Q: A leucine on one strand of the target, a cadherin-like beta sandwich domain-containing protein from Bacteroidota, has several side chains of a helical minibinder gathered around it. Here are the sequences.

Target: MYKIKSRLIMGGLLIATLSCSVSGCKKDQPNEQPEQTRSSQKDILTFEFFKADNSNLTADYNTLQTGNTIAATLPSGTNLSALKAAFTVSKNAVVLVNGQLQTSQVSVNNFTQPVIYTVKAEDGSTKNYTVTITTR

Starting binder: SKEAILKLLEEFQRQNKDYSSQVRRNVARIKEILEANDLDDEQVRQAIKRKVRNLINYYRRKDEKKYKKDIEILEKILEVLSQ

Modelled complex:
């Protein structure tokens, strides 16, 4: 057996040392709780447009979310073609628009038509949110 | 805790005050976030706190004296989220 020892990285089976009651091996082990499963959380928690991020805005604007629809009305005459959205999402989720990774307060999108924000959870599941910004 | 926040939100709703459709949707959204997310997540707590602060500010601008009890309930929610 021992002839393959340097290639034998079966650390999981060396957990048998726990059953051997070896005095040193016990406390070097990770917490007995199993690693949590990957989260399926893929929520958009906040979605806003800040004047600090967008030189064409004179105020900050919130949105209202109903189901998978996110909407706001900005002042008449506002240029919607290149806005930076500020958003937060569920922990470790990522956000995509047209397959492009989005960075909050940095990524620019054209909101003259509805924009689909895809949120991808830790477990790889996705959810689409339709962001519709109008002027009035 | 989540249960404490939900109880306070339900108390806020039961007061049968001037609820615009926008206020109702904002409360419903907060409940959705609580149901779908883990309050151990700091971003979740901060998102809920921001939404609750927006409601507090809305009522303060409208009539702080008239909506004093509503503001107090919303402030209790902020206290729970800060623990």

How do they meet?

A: That leucine is the target's Leu45, and the binder's Ile33, Val44 and Ala47 rest against it, with mostly polar contacts around them. Every structure and change in binding described here is computed, not measured.

Q: The binder's Ala47, in helix 3, leans on the target's Leu45. Any binding benefit from p.Ala47Gly?

A: None; it is a large predicted liability. No reliable complex emerges. Glycine removes the methyl group and tends to loosen helices, and either could matter.

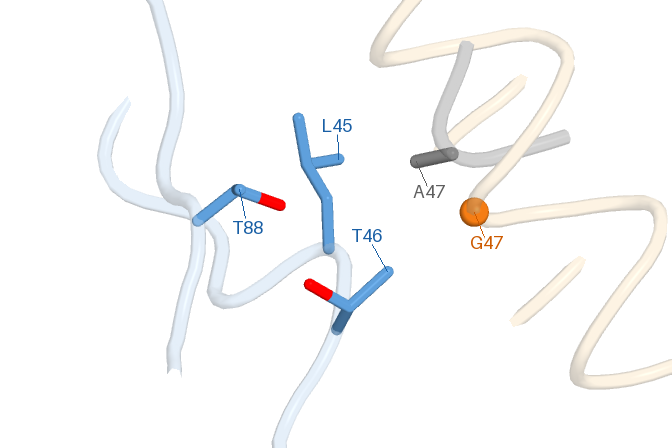
The replacement p.Ala47Gly near Leu45, Thr46 and Thr88, with the old side chain gray, the new one orange and target residues blue. These views use one predicted model apiece and draw its polar contacts as dashes; the text goes by what most predictions agree on, which may be fewer bonds.

Q: The binder's Lys51, also in helix 3, hydrogen-bonds to the target's Leu45 backbone. Comment on whether p.Lys51Arg favours or disfavours binding.

A: It strongly disfavours predicted binding, leaving the binder's placement uncertain. The charge is unchanged, so arginine's broader tip may be the difficulty.

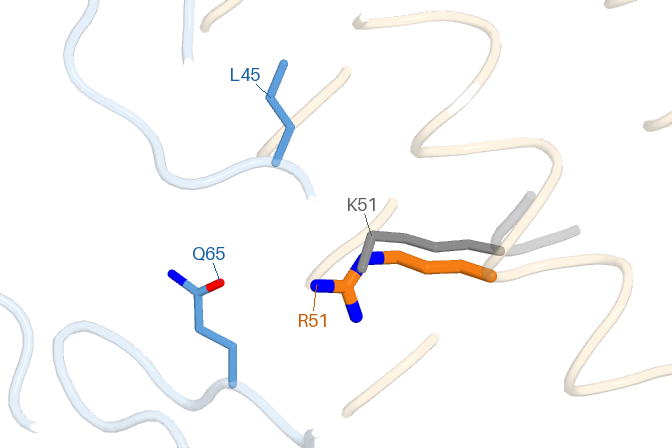
The replacement p.Lys51Arg with the target's Leu45 and Gln65.

Q: In helix 2, the binder's Arg25 lies against the target's Leu64. Should I expect p.Arg25Leu to leave binding intact, or change it?

A: Expect a change for the better. Leucine keeps the Leu64 contact, and a nonpolar side chain probably suits that neighbour better than a charged one. This candidate becomes the current lead.

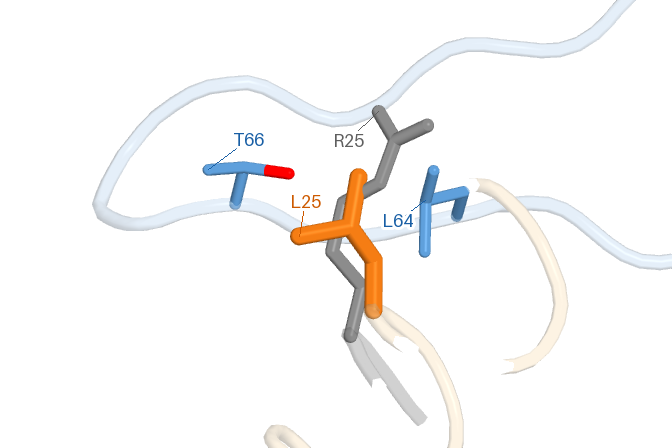
The replacement p.Arg25Leu with the target's Leu64 and Thr66.

Q: The current lead's Ala47 still touches the target's Leu45. Does p.Ala47Thr bring any benefit?

A: No, it carries a heavy predicted cost, with no dependable binding arrangement. Threonine's branched side chain may crowd the spot, and it suits helices less well than alanine.

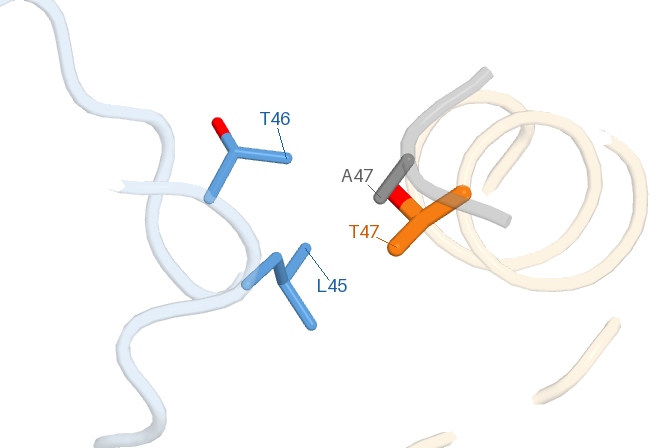
The replacement p.Ala47Thr with the target's Leu45 and Thr46.

Q: The binder's Asn54, in helix 3, just grazes the target's Asn62. Does p.Asn54Asp favour or disfavour binding?

A: It greatly disfavours binding in the prediction. Aspartate still grazes Asn62, but the binder shifts. Its Asn37 and Asp41 gain hydrogen bonds to the target's Ser90 and Lys91 backbone respectively, while its Arg50 stops packing against the target's Glu48. Repulsion from Glu48 is possible, though unproven.

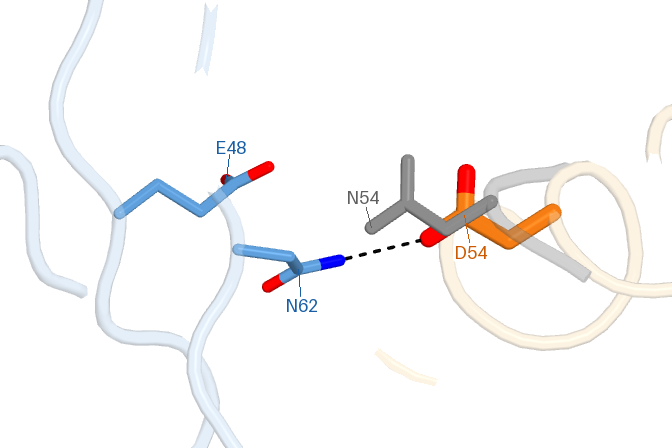
The replacement p.Asn54Asp with the target's Glu48 and Asn62.

Q: The binder's Leu25 sits against the target's Leu64. Would p.Leu25Phe preserve binding or alter it?

A: Predicted binding changes for the worse. The ring reaches the target's Thr66 as well as Leu64, but added contact need not mean better fit. Leucine's smaller, more flexible shape may settle more comfortably.

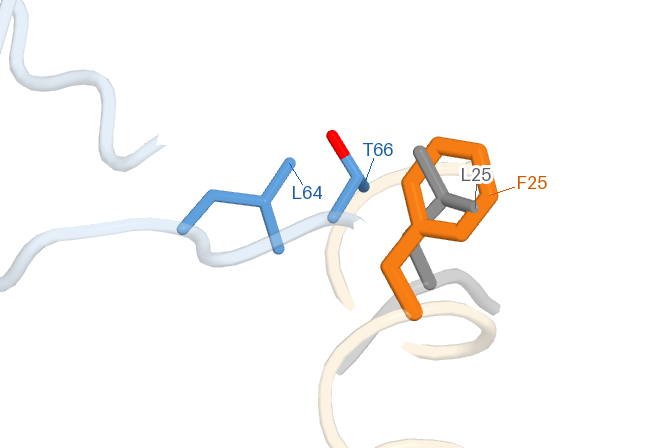
The replacement p.Leu25Phe with the target's Leu64 and Thr66.

Q: Is anything gained from p.Lys51Glu, at the binder lysine that bonds to the target's Leu45 backbone?

A: Nothing; the predicted loss is large, and no convincing complex forms. Glutamate cannot donate that hydrogen bond and brings negative charge to an acidic region. Since arginine also fares badly, both charge and shape seem to matter.

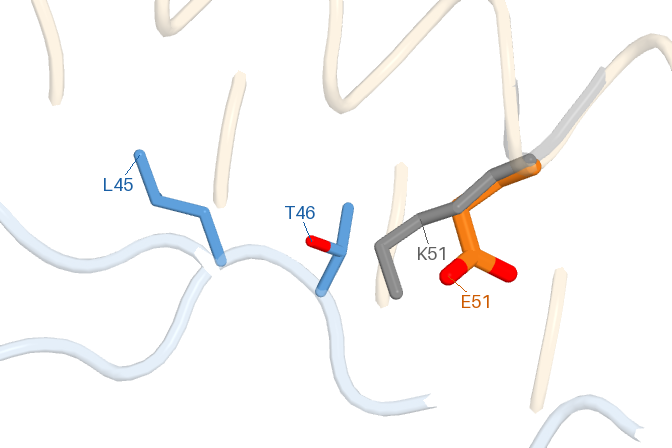
The p.Lys51Glu variant laid onto the earlier design's pose, with the target's Leu45 and Thr46.

Q: Comment on p.Asn54Ala, which trims the binder side chain that brushes the target's Asn62.

A: It sharply disfavours modelled binding. Alanine makes no lasting target contact, and the binder moves. Its Arg50 trades packing on the target's Glu48 for packing and a hydrogen bond with Thr46, and its Asn37 bonds to the target's Ser90. Alanine is neutral, so repulsion cannot be the whole story at this position.

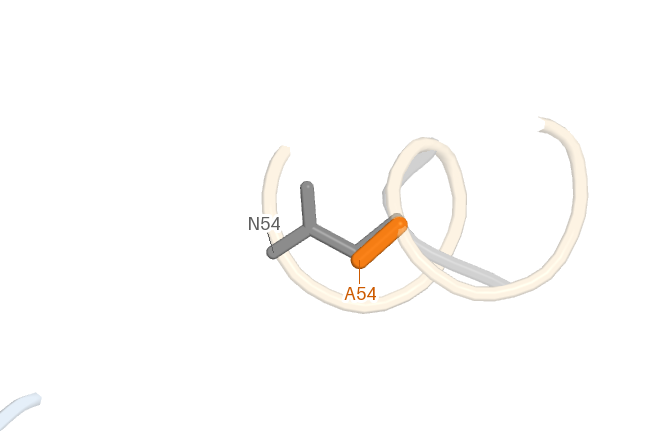
The replacement p.Asn54Ala, with the old binder laid onto the new pose and no target residue close enough to draw.

Q: With Leu25 now in the binder and Ala47 against the target's Leu45, should I expect p.Ala47Gly to change binding?

A: Yes, expect it to be much worse, again without a trustworthy complex. As glycine and threonine both do poorly, alanine's size and helix preference appear well matched here.

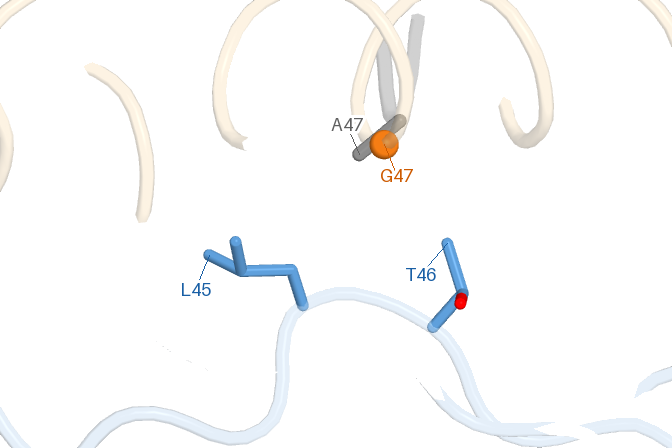
The replacement p.Ala47Gly with the target's Leu45 and Thr46.

Q: The binder's Arg50, in helix 3, packs against the target's Glu48 and forms a salt bridge with it. Any benefit from p.Arg50Pro?

A: None; it is a severe predicted liability, and the docking becomes unreliable. Proline removes the charge and probably also disrupts the helix.

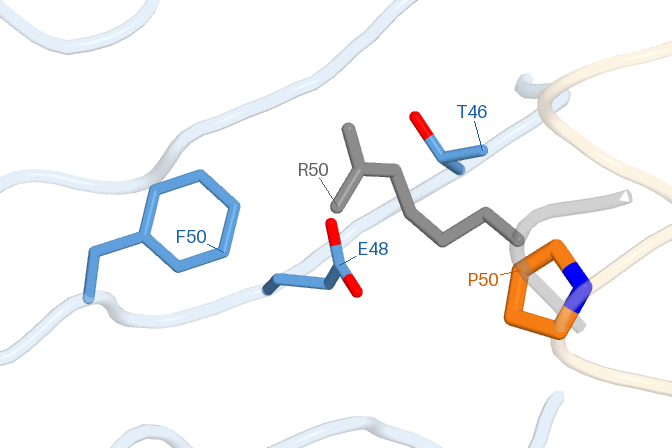
The replacement p.Arg50Pro with the target's Thr46, Glu48 and Phe50.

Q: From helix 2, the binder's Arg29 bonds to the target's Ile44 backbone and rests on Gln65. Which way does p.Arg29Thr push binding?

A: Strongly against it, by prediction, with no well-defined complex. Threonine is probably too short to make those contacts.

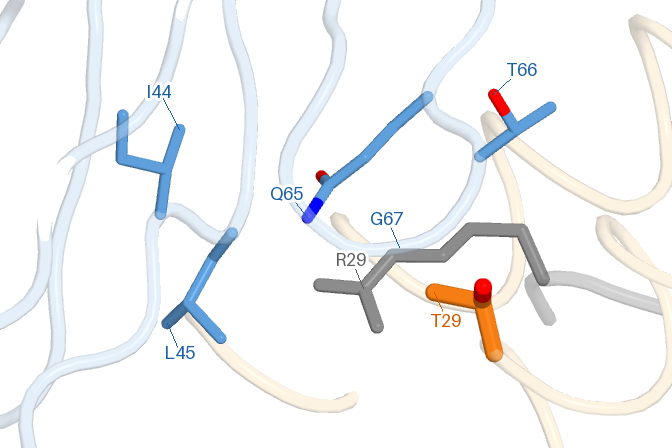
The replacement p.Arg29Thr with the target's Ile44, Leu45 and Gln65.

Q: Would p.Arg50Gln, at the binder's salt bridge to the target's Glu48, leave binding intact?

A: No, predicted binding worsens, though less than with proline. The binder shifts, and glutamine only skims Glu48. Glutamine suits a helix, so arginine's charge or reach likely contributes.

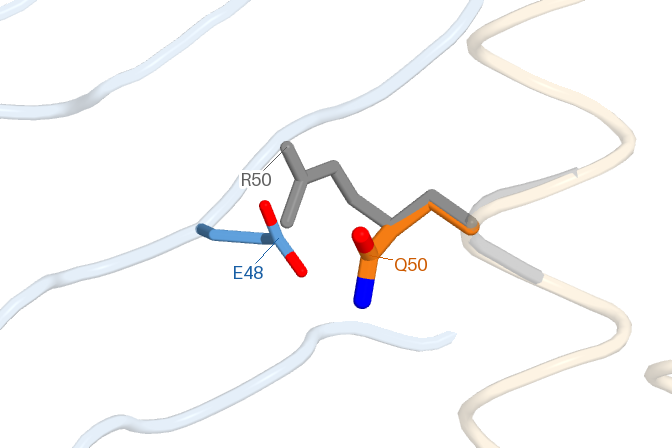
The replacement p.Arg50Gln near the target's Glu48, with the old binder laid onto the new pose.

Q: The binder's Asn26, in helix 2, hardly reaches the target's Leu64. Does p.Asn26Leu help?

A: No, the predicted penalty is large, and the binder finds no secure placement. So faint an original contact does not explain this.

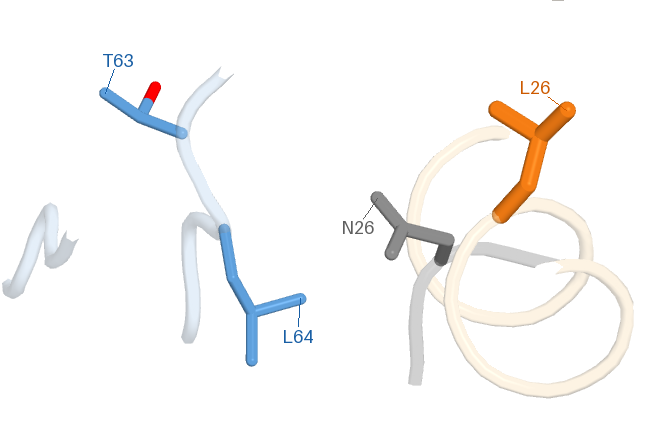
The replacement p.Asn26Leu with the target's Thr63 and Leu64.

Q: The binder's Gln43, in helix 3, lightly touches the target's Leu45, Thr88 and Val89. Comment on whether p.Gln43Asn favours binding.

A: It does favour predicted binding. The shorter amide hydrogen-bonds to the Val89 backbone, perhaps because its length fits better. The binder shifts, and its Asp41 gains packing on the target's Lys91 and a bond to that residue's backbone. The current lead now carries Leu25 and Asn43.

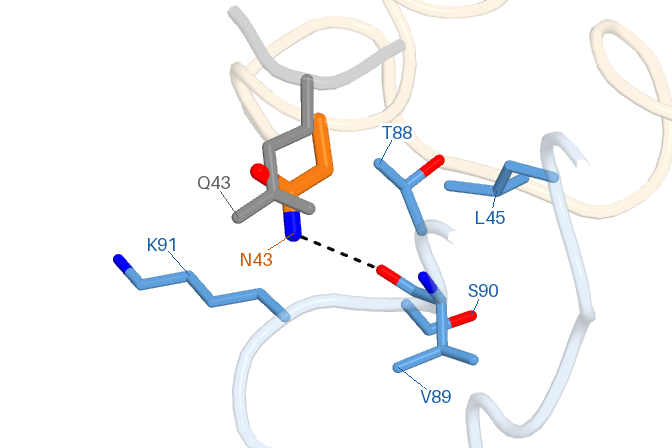
The replacement p.Gln43Asn with the target's Leu45, Thr88, Val89 and Lys91.

Q: The binder's Asn54 now brushes the target's Glu48 and Asn62. Should I expect p.Asn54Phe to change binding?

A: Expect a large change for the worse. The ring merely grazes Asn62. Acidic, small and aromatic replacements all lose heavily, which suggests a need for the neutral amide, although the contacts do not show why.

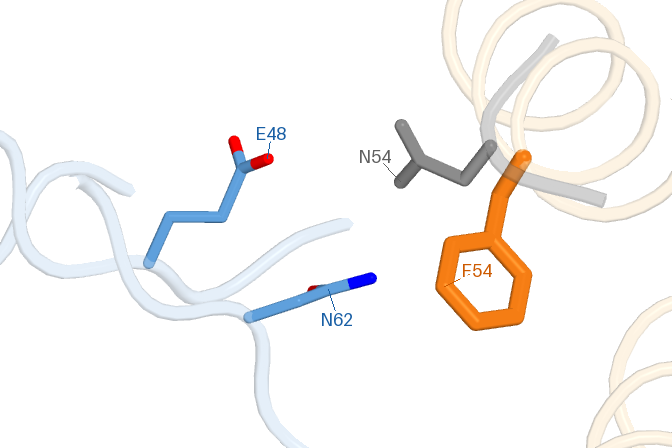
The replacement p.Asn54Phe with the target's Glu48 and Asn62.

Q: In a binder loop, Asn37 hydrogen-bonds to the target's Asp43. Any binding benefit from p.Asn37Phe?

A: Yes, a large predicted benefit, making this the current lead. The ring lies against the target's Asp43 and Leu45, plausibly burying more nonpolar surface. The binder also repositions, so its Gln22 packs on the target's Tyr61 and hydrogen-bonds with Asn62. Its Ile33 leaves Leu45, and its Ala36 and Asp41 lose hydrogen bonds to the target's Gln41 and Lys91. The gain may reflect this whole rearrangement.

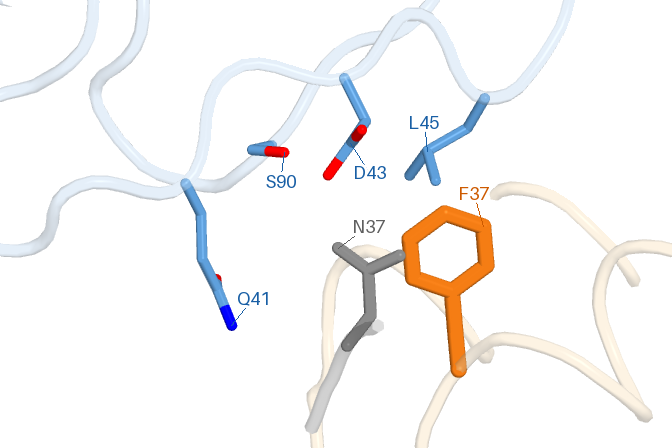
The replacement p.Asn37Phe with the target's Gln41, Asp43, Leu45 and Ser90.

Q: Which candidate is best overall?

A: The one combining p.Arg25Leu, p.Gln43Asn and p.Asn37Phe. It has a confidently modelled interface and far better predicted binding than the starting design.

Its sequence: SKEAILKLLEEFQRQNKDYSSQVRLNVARIKEILEAFDLDDENVRQAIKRKVRNLINYYRRKDEKKYKKDIEILEKILEVLSQ

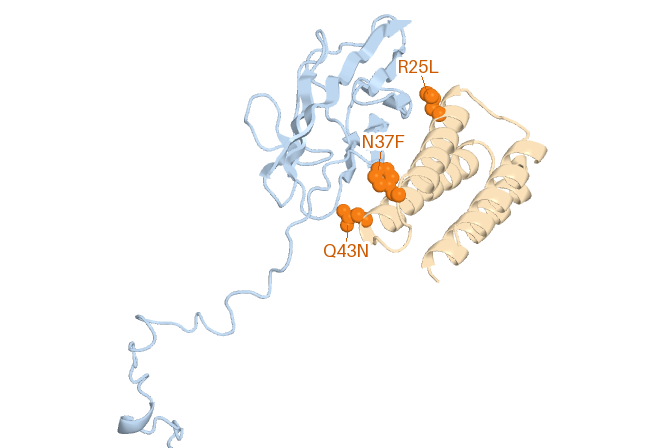
The whole final complex, with the target pale blue, the binder pale orange and side chains that differ from the start as orange spheres.

Q: What does this target want from a binder?

A: The predictions favour nonpolar cover for its two leucines: binder Phe37 and the small Ala47 on Leu45, and binder Leu25 on Leu64. They also favour hydrogen bonds to the target's backbone, from the long Arg29 to Ile44 and Leu45, and from the short Asn43 to Val89. Binder Gln22 engages Tyr61 and Asn62, though no replacement tests it.

Along helix 3, they favour keeping Arg50, Lys51 and Asn54, whose partners change as the binder moves. In the final model, Arg50 bonds to the target's Gln105, Lys51 forms the salt bridge with Glu48, and Asn54 rests on Phe50.

They disfavour glycine or threonine at binder position 47, proline or glutamine at 50, arginine or glutamate at 51, threonine at 29 and a ring at 25. They also warn against treating lightly touching residues such as Asn26 and Asn54 as free to change.